Biochemist: The target is a DUF3343 domain-containing protein from Bacillota.

Target sequence: MNKEKVLIITFKSIQDVLELESITKNGRMIPVPSCVKAGCGMCFMSKDLNIEKWRVFLEENNISYEDIVRVNF

Starting nanobody, numbered sequentially: QVQLQESGGGLVQAGGSLRLSCAASGRTIDDFLMGWFRQAPGKEREFVAAIGYNSDYRKYVDSVKGRFTISRDNSKNTVYLEMNSLKPEDTAVYYCGAKEYISGRLDDEENYQYWGQGTQVTVSS

Co-folded model of the target and the binder:
Amino acid sequence: MNKEKVLIITFKSIQDVLELESITKNGRMIPVPSCVKAGCGMCFMSKDLNIEKWRVFLEENNISYEDIVRVNF
Amino acid sequence: QVQLQESGGGLVQAGGSLRLSCAASGRTIDDFLMGWFRQAPGKEREFVAAIGYNSDYRKYVDSVKGRFTISRDNSKNTVYLEMNSLKPEDTAVYYCGAKEYISGRLDDEENYQYWGQGTQVTVSS
């Protein structure tokens, strides 16, 4: 089975994930993958790999985020 | 392909309240980010409030924070603007907009594809 690259956005607060999920349909909230960081938590996953597009979208709509990374999932 | 119709405007005294409704037809509002804008005589249309696909994201212009509340009821295909503590400077035609594209600012009228015809709100002293 081939893993596919996805974009992960991490957040310090679940409220920020919920806000992002509320303004885009280009991804979903998921449990944070262990390959991204240890522990429990929620992050946002998308098949749209354009980091700069996501960064601009988050910033211009005032949604706080921690990191944006591409991972194999 | 979605039609929007605002209602609930009228004349109210300063300090009063109104609730605006934006009823949608043709398509469900489930597919849209929704916003309220207003235009006073001789001025450009300005952003008032926006709401995400659900209530987890709401944004307001600073001048209405704490006084106005945007909401949506997808089962009624309608967006609302509750306006409290109204001031004469809130006098304007209020427009409901629907944003179909998933990028761009929710507070920028240029990112909205569908508009209602507006409802007049007049606040007297």
């Amino acid at each position: 089975m081939n893993k596919e690259k996805v974009l992960i956005i991490t957040f310090k607060s679940i409220q920020d994930v919920l806000e992002l999920e509320s303004i885009t349909k280009n991804g979903r909230m998921i449990p944070v993958p262990s390959c991204v960081k240890a522990g429990c938590g929620m992050c946002f996953m998308s098949k749209d790999l354009n980091i700069e597009k996501w960064r601009v979208f988050l910033e211009e709509n005032n949604i706080s985020y921690e990191d944006i990374v591409r991972v194999n999932f | 392909q979605v039609q929007l119709q605002e209602s609930g405007g009228g004349l109210v005294q300063a300090g009063g309240s109104l609730r605006l409704s934006c009823a949608a037809s043709g398509r469900t509002i489930d597919d849209f980010l929704m916003g309220w804008f207003r235009q006073a005589p001789g001025k450009e249309r300005e952003f008032v409030a926006a709401i995400g696909y659900n209530s987890d994201y709401r944004k307001y212009v600073d001048s209405v924070k704490g006084r106005f509340t945007i909401s949506r009821d997808n089962s009624k295909n309608t967006v609302y603007l509750e306006m409290n503590s109204l001031k004469p400077e809130d006098t304007a035609v209020y427009y409901c907009g629907a944003k179909e594209y998933i990028s761009g600012r929710l507070d920028d009228e240029e990112n909205y594809q569908y508009w209602g015809q507006g409802t007049q709100v007049t606040v007297s002293s």

Structural biologist: All structures and binding outcomes here are computed predictions, with no experimental measurement behind them.

Biochemist: What happens in the first round, with Y57W+G104E?

Structural biologist: It ranks lower than the parent, the best design so far. The parent's Tyr57, in CDR2, rests against target Glu19, Ile23 and Ile63 and hydrogen-bonds with Ser22 and Asn61. Its Gly104, in CDR3, makes a backbone hydrogen bond to target Asn61. The variant has no reliable placement, and either substitution could be responsible.

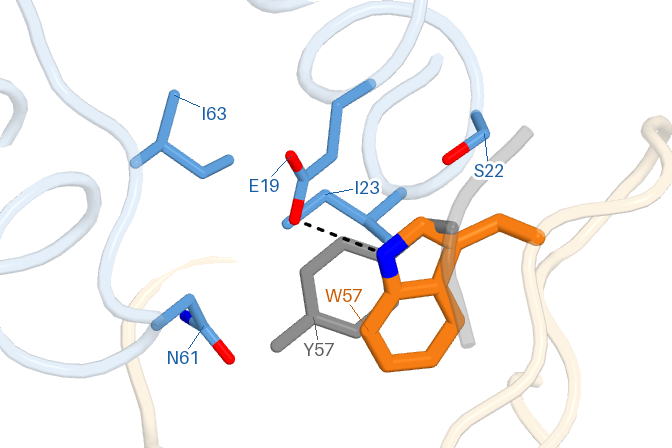
Y57W near target Glu19, Ser22, Ile23, Asn61 and Ile63, with the old side chain gray, the new one orange and target residues blue. Each close-up shows one of several predicted models, with close polar atoms joined by dashes; the description keeps to bonds found in a majority of the models.

Biochemist: And D30S+L106V?

Structural biologist: The predicted effect is negative. The parent's Asp30, in CDR1, and Leu106, in CDR3, form backbone hydrogen bonds to target Lys25 and Asn61, respectively. New side chains could in principle keep those bonds, so the contacts don't explain why the pose becomes uncertain.

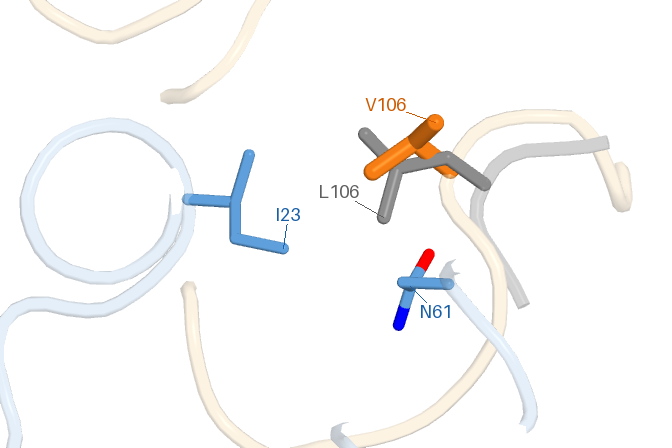
L106V beside target Ile23 and Asn61.

Biochemist: How does D31N+L106Y fare?

Structural biologist: It ranks worse, with no dependable pose. Binder Asp31, in CDR1, forms a salt bridge with target Lys25, which neutral asparagine cannot reproduce. That may matter, though so may the larger ring at position 106.

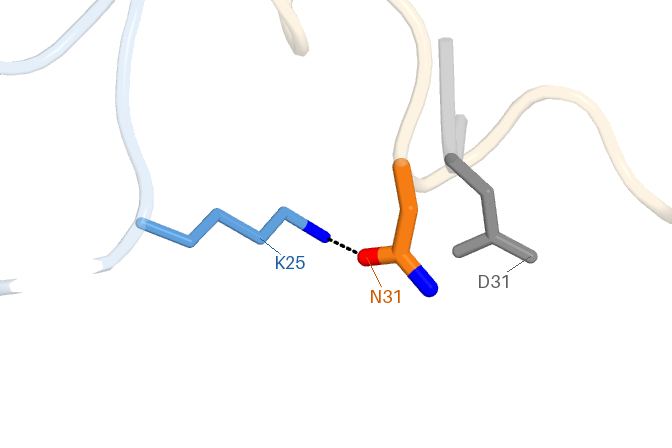
D31N beside target Lys25.

Biochemist: What about I102P+L106V, both in CDR3?

Structural biologist: The ranking is essentially unchanged, so the parent stays. Binder Ile102 touches target Asn26, whereas proline touches Thr24. Binder Val106 keeps the backbone bond to target Asn61.

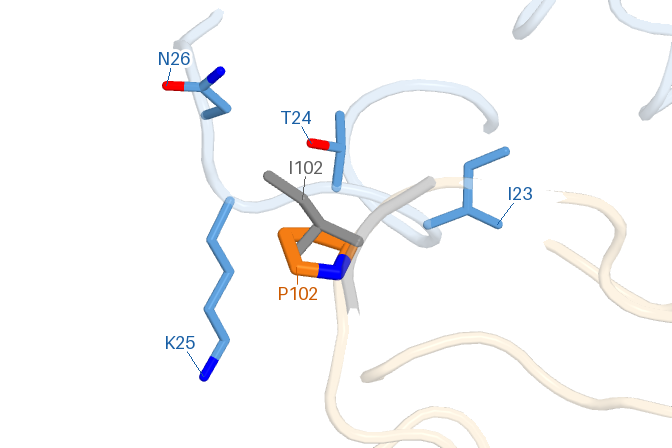
I102P with target Ile23, Thr24, Lys25 and Asn26.

Biochemist: Y57R on its own?

Structural biologist: A predicted loss, and the binder no longer settles convincingly on the target. Arginine might seem a partner for target Glu19, but a flexible, charged chain probably covers Ile23 and Ile63 less well than the tyrosine ring.

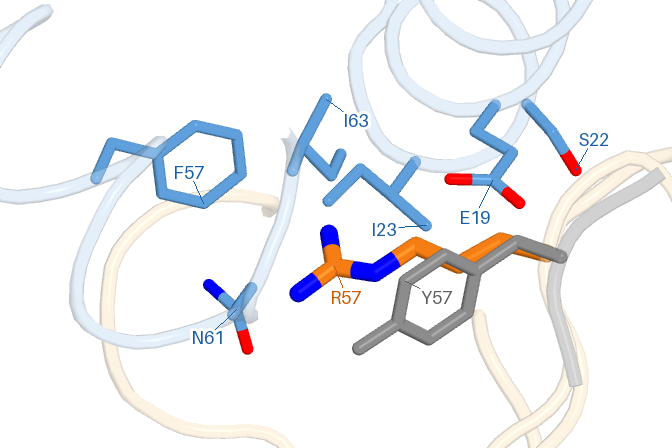
Y57R overlaid on the parent's pose, near target Glu19, Ile23 and Ile63.

Biochemist: Then Y57I+I102W?

Structural biologist: That is inferior by the score, and its pose is unresolved. Isoleucine keeps binder position 57 hydrophobic but lacks the ring and hydroxyl, while tryptophan adds bulk near target Asn26. I can't separate their effects.

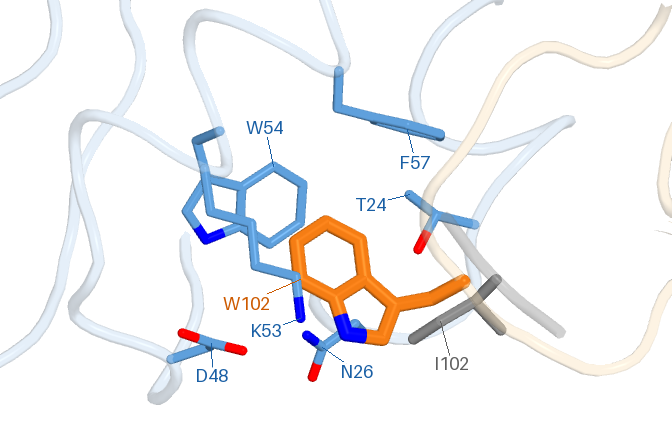
I102W near target Thr24, Asn26, Trp54 and Phe57.

Biochemist: What comes of Y53F+N54D, in CDR2?

Structural biologist: The pair ranks lower. The parent's Tyr53 lies along target Ser22 through Lys25, with a backbone-to-backbone bond to Ser22, which binder Asn54 also hydrogen-bonds. Removing the hydroxyl or swapping an amide for a charge could disturb this arrangement, but there is no trustworthy pose to inspect.

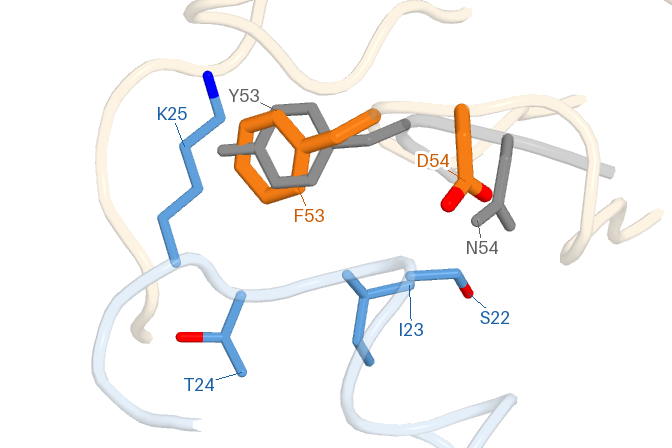
Y53F+N54D alongside target Ser22, Ile23, Thr24 and Lys25.

Biochemist: And G52N+G104Y?

Structural biologist: It ranks worse, without a clear binding geometry. Binder Gly52, in CDR2, only grazes target Ser22 and Ile23, and Gly104 bonds through its backbone. Either site may lack room for a side chain or need glycine's flexibility.

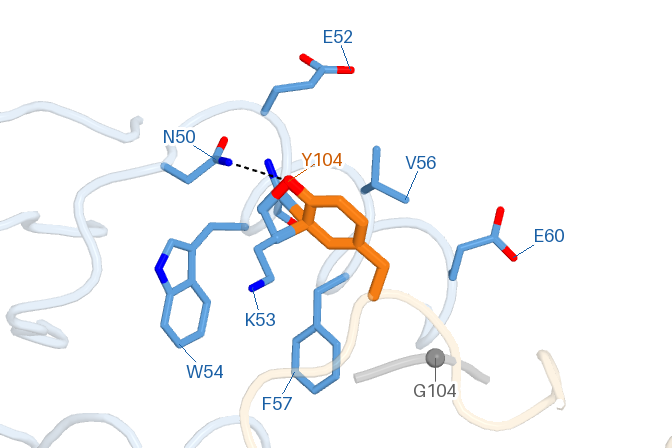
G104Y near target Lys53, Trp54, Phe57 and Glu60.

Biochemist: How about Y57W+G104Q?

Structural biologist: Another predicted loss, again with uncertain placement. Glutamine fails to rescue the pairing, so glutamate's charge alone is unlikely to explain the first round. Tryptophan may fit poorly in the tyrosine's place, or binder position 104 may need glycine.

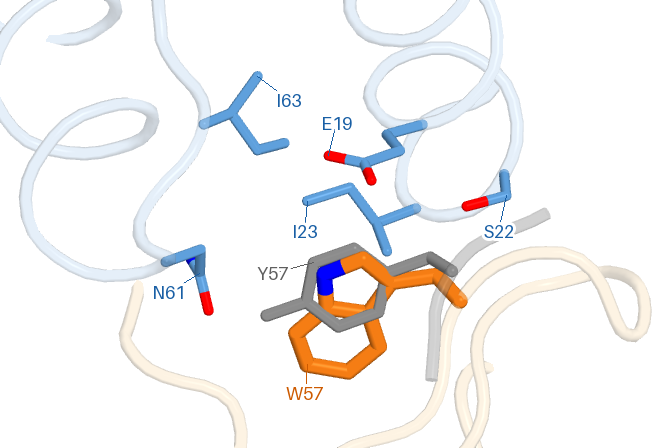
Y57W among target Glu19, Ser22, Ile23, Asn61 and Ile63.

Biochemist: What does G52L+I102Y do?

Structural biologist: Its predicted effect is negative, and no credible complex emerges. Leucine might crowd target Ser22 and Ile23, or tyrosine might be awkward near Asn26.

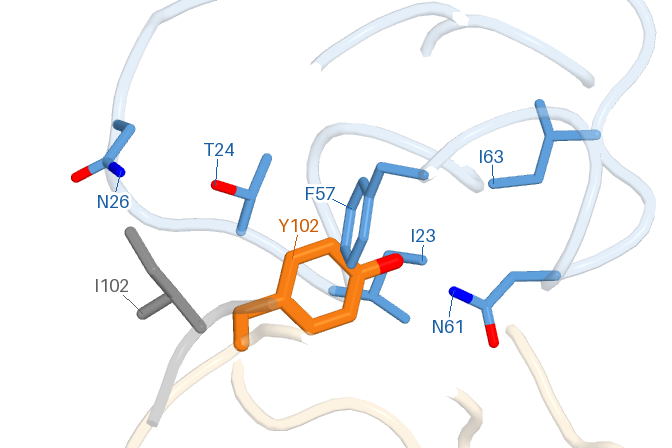
I102Y superimposed on the parent's pose, near target Thr24, Asn26 and Phe57.

Biochemist: And G52R+G104F?

Structural biologist: By the score it is inferior, and its docking is unclear. Large residues replace the glycines facing target Ser22, Ile23 and Asn61. Crowding is plausible, though neither site is tested alone.

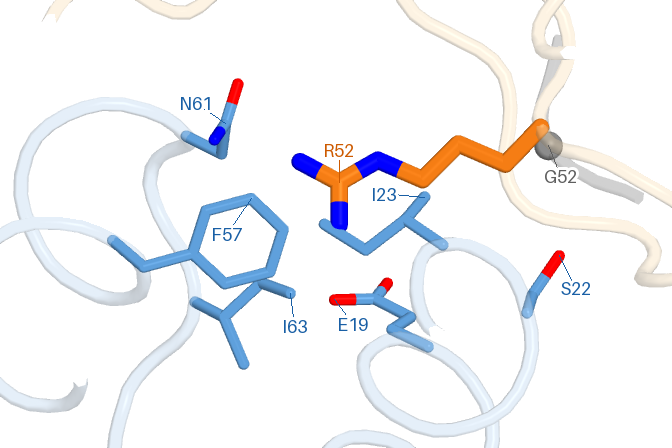
G52R overlaid on the parent's pose, near target Glu19, Ser22 and Ile23.

Biochemist: Y57Q by itself?

Structural biologist: It ranks lower, with no well-defined pose. Glutamine can hydrogen-bond but offers target Ile23 and Ile63 little nonpolar surface. Taken with the other replacements, this suggests the site suits tyrosine's particular combination of ring size and hydroxyl.

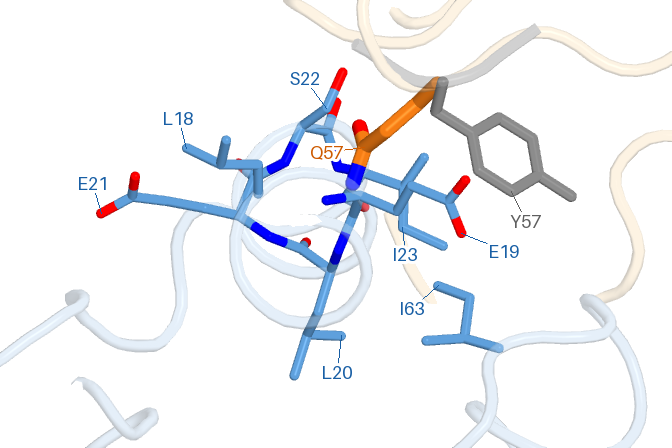
Y57Q placed on the parent's pose, near target Glu19, Ser22, Ile23 and Ile63.

Biochemist: What about Y101R, in CDR3?

Structural biologist: A large predicted gain, and it becomes the parent. Neither tyrosine nor arginine here touches the target consistently, and binder Ile102 even loses its contact with target Asn26. The contacts don't explain the result; an effect on loop shape or overall charge is only a guess.

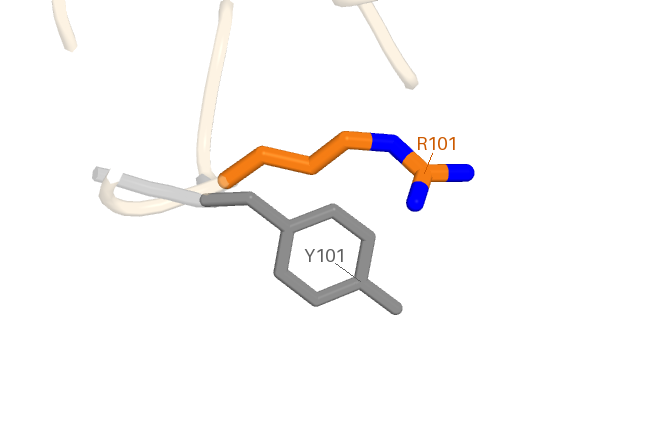
Y101R, with no target residue close enough to be drawn.

Biochemist: Next, D56S+S103F?

Structural biologist: It ranks higher and is carried forward. In CDR3, binder Ser103 merely brushes target Phe57, whereas phenylalanine nestles against Lys53, Trp54 and Phe57, an aromatic patch well suited to a ring. In CDR2, serine keeps the aspartate's contact with target Leu18 while removing a charge beside that nonpolar residue. Either could help. Binder Asp30 also regains its backbone bond to target Lys25, and binder Tyr53 its packing against Ser22.

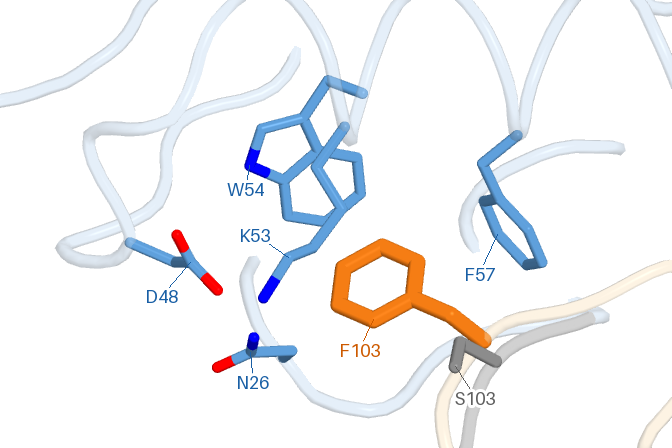
S103F with target Asn26, Asp48, Lys53, Trp54 and Phe57.

Biochemist: And L106V alone, on this parent?

Structural biologist: It ranks worse, so leucine stays. Binder Leu106 now reaches target Ile23 as well as bonding to Asn61; the shorter valine keeps only the bond. Binder Tyr57 loses its backbone bond to target Ser22, although binder Ile102 touches Asn26 again. Leucine's reach probably matters in this parent, even though valine was tolerated earlier alongside I102P.

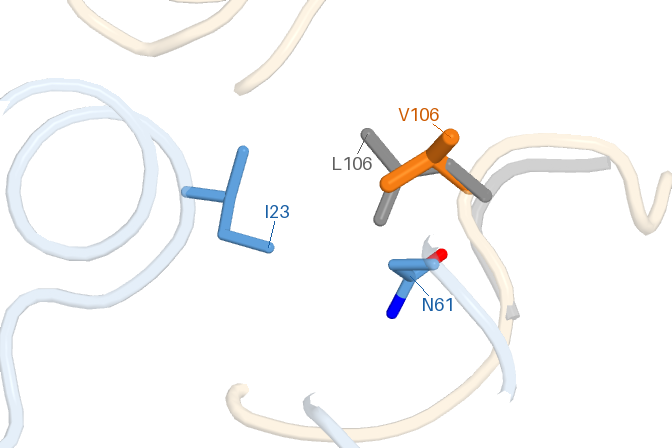
L106V next to target Ile23 and Asn61.

Biochemist: How does L33I+D108S do?

Structural biologist: The predicted effect is positive, making this the new parent. In CDR1, isoleucine preserves leucine's hydrophobic contact with target Ile23. In CDR3, neither aspartate nor serine at 108 has a lasting target contact. Binder Asn54 picks up packing against target Ser22 as binder Tyr53 gives it up. These shifts don't clearly explain the gain or assign it to either substitution.

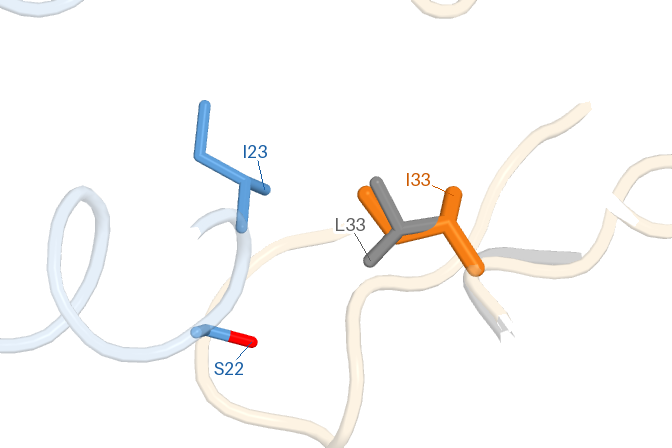
L33I beside target Ser22 and Ile23.

Biochemist: And G52V+Y53W?

Structural biologist: It ranks far lower, and the pose becomes unreliable. Both substitutions add bulk where the parent's Tyr53 pairs its backbone with target Ser22 and lies against Ile23, Thr24 and Lys25. They may obstruct that close approach.

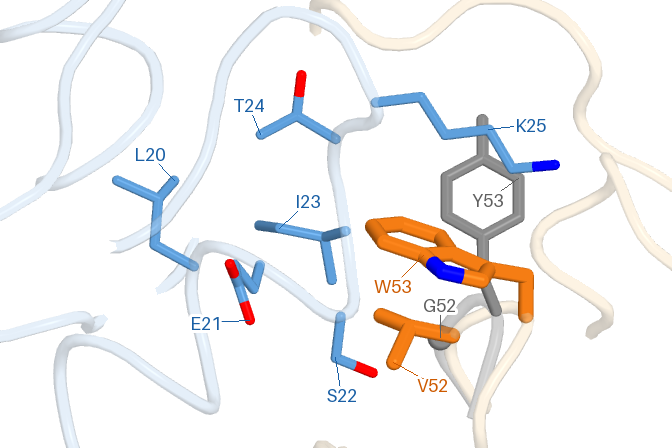
G52V+Y53W overlaid on the parent's pose, near target Ser22, Ile23, Thr24 and Lys25.

Biochemist: Which design comes out best overall?

Structural biologist: The one carrying L33I+D56S+Y101R+S103F+D108S. It ranks far higher than the start, with a confidently predicted interface.

Final sequence: QVQLQESGGGLVQAGGSLRLSCAASGRTIDDFIMGWFRQAPGKEREFVAAIGYNSSYRKYVDSVKGRFTISRDNSKNTVYLEMNSLKPEDTAVYYCGAKERIFGRLDSEENYQYWGQGTQVTVSS

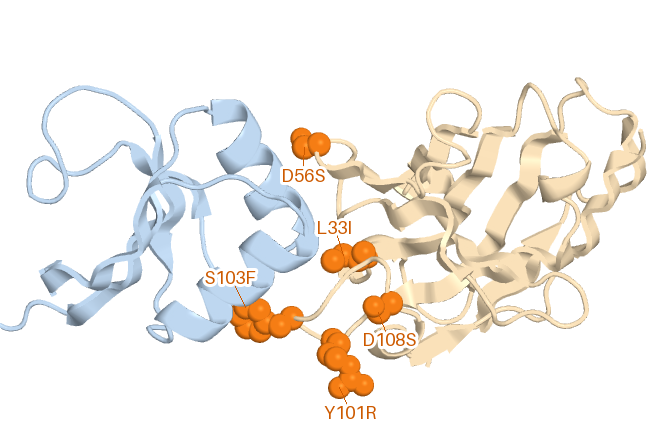
The final complex, with the target pale blue, the binder pale orange and side chains that differ from the start as orange spheres.

Biochemist: So what does this target want from a binder?

Structural biologist: The predictions favor nonpolar cover for target Ile23, supplied by binder Ile33, Tyr53, Tyr57 and Leu106. Around it, binder Tyr53, Asn54 and Tyr57 hydrogen-bond to target Ser22, while binder Tyr57, Gly104 and Leu106 bond to Asn61. At the edges, binder Asp30 and Asp31 engage target Lys25, the latter through its negative charge, and binder Lys59 and Arg105 meet target Asn62 and Glu60.

They also favor an aromatic ring at binder position 103 against target Lys53, Trp54 and Phe57, together with serine at 56, and isoleucine at 33 together with serine at 108. Arginine at 101 is strongly favored despite lacking a steady contact.

They argue against replacing binder Tyr57 or shortening Leu106 once it reaches target Ile23. Enlarging binder Gly52 or Gly104, or putting a large ring at 102, also looks unfavorable, though that evidence comes only from paired substitutions.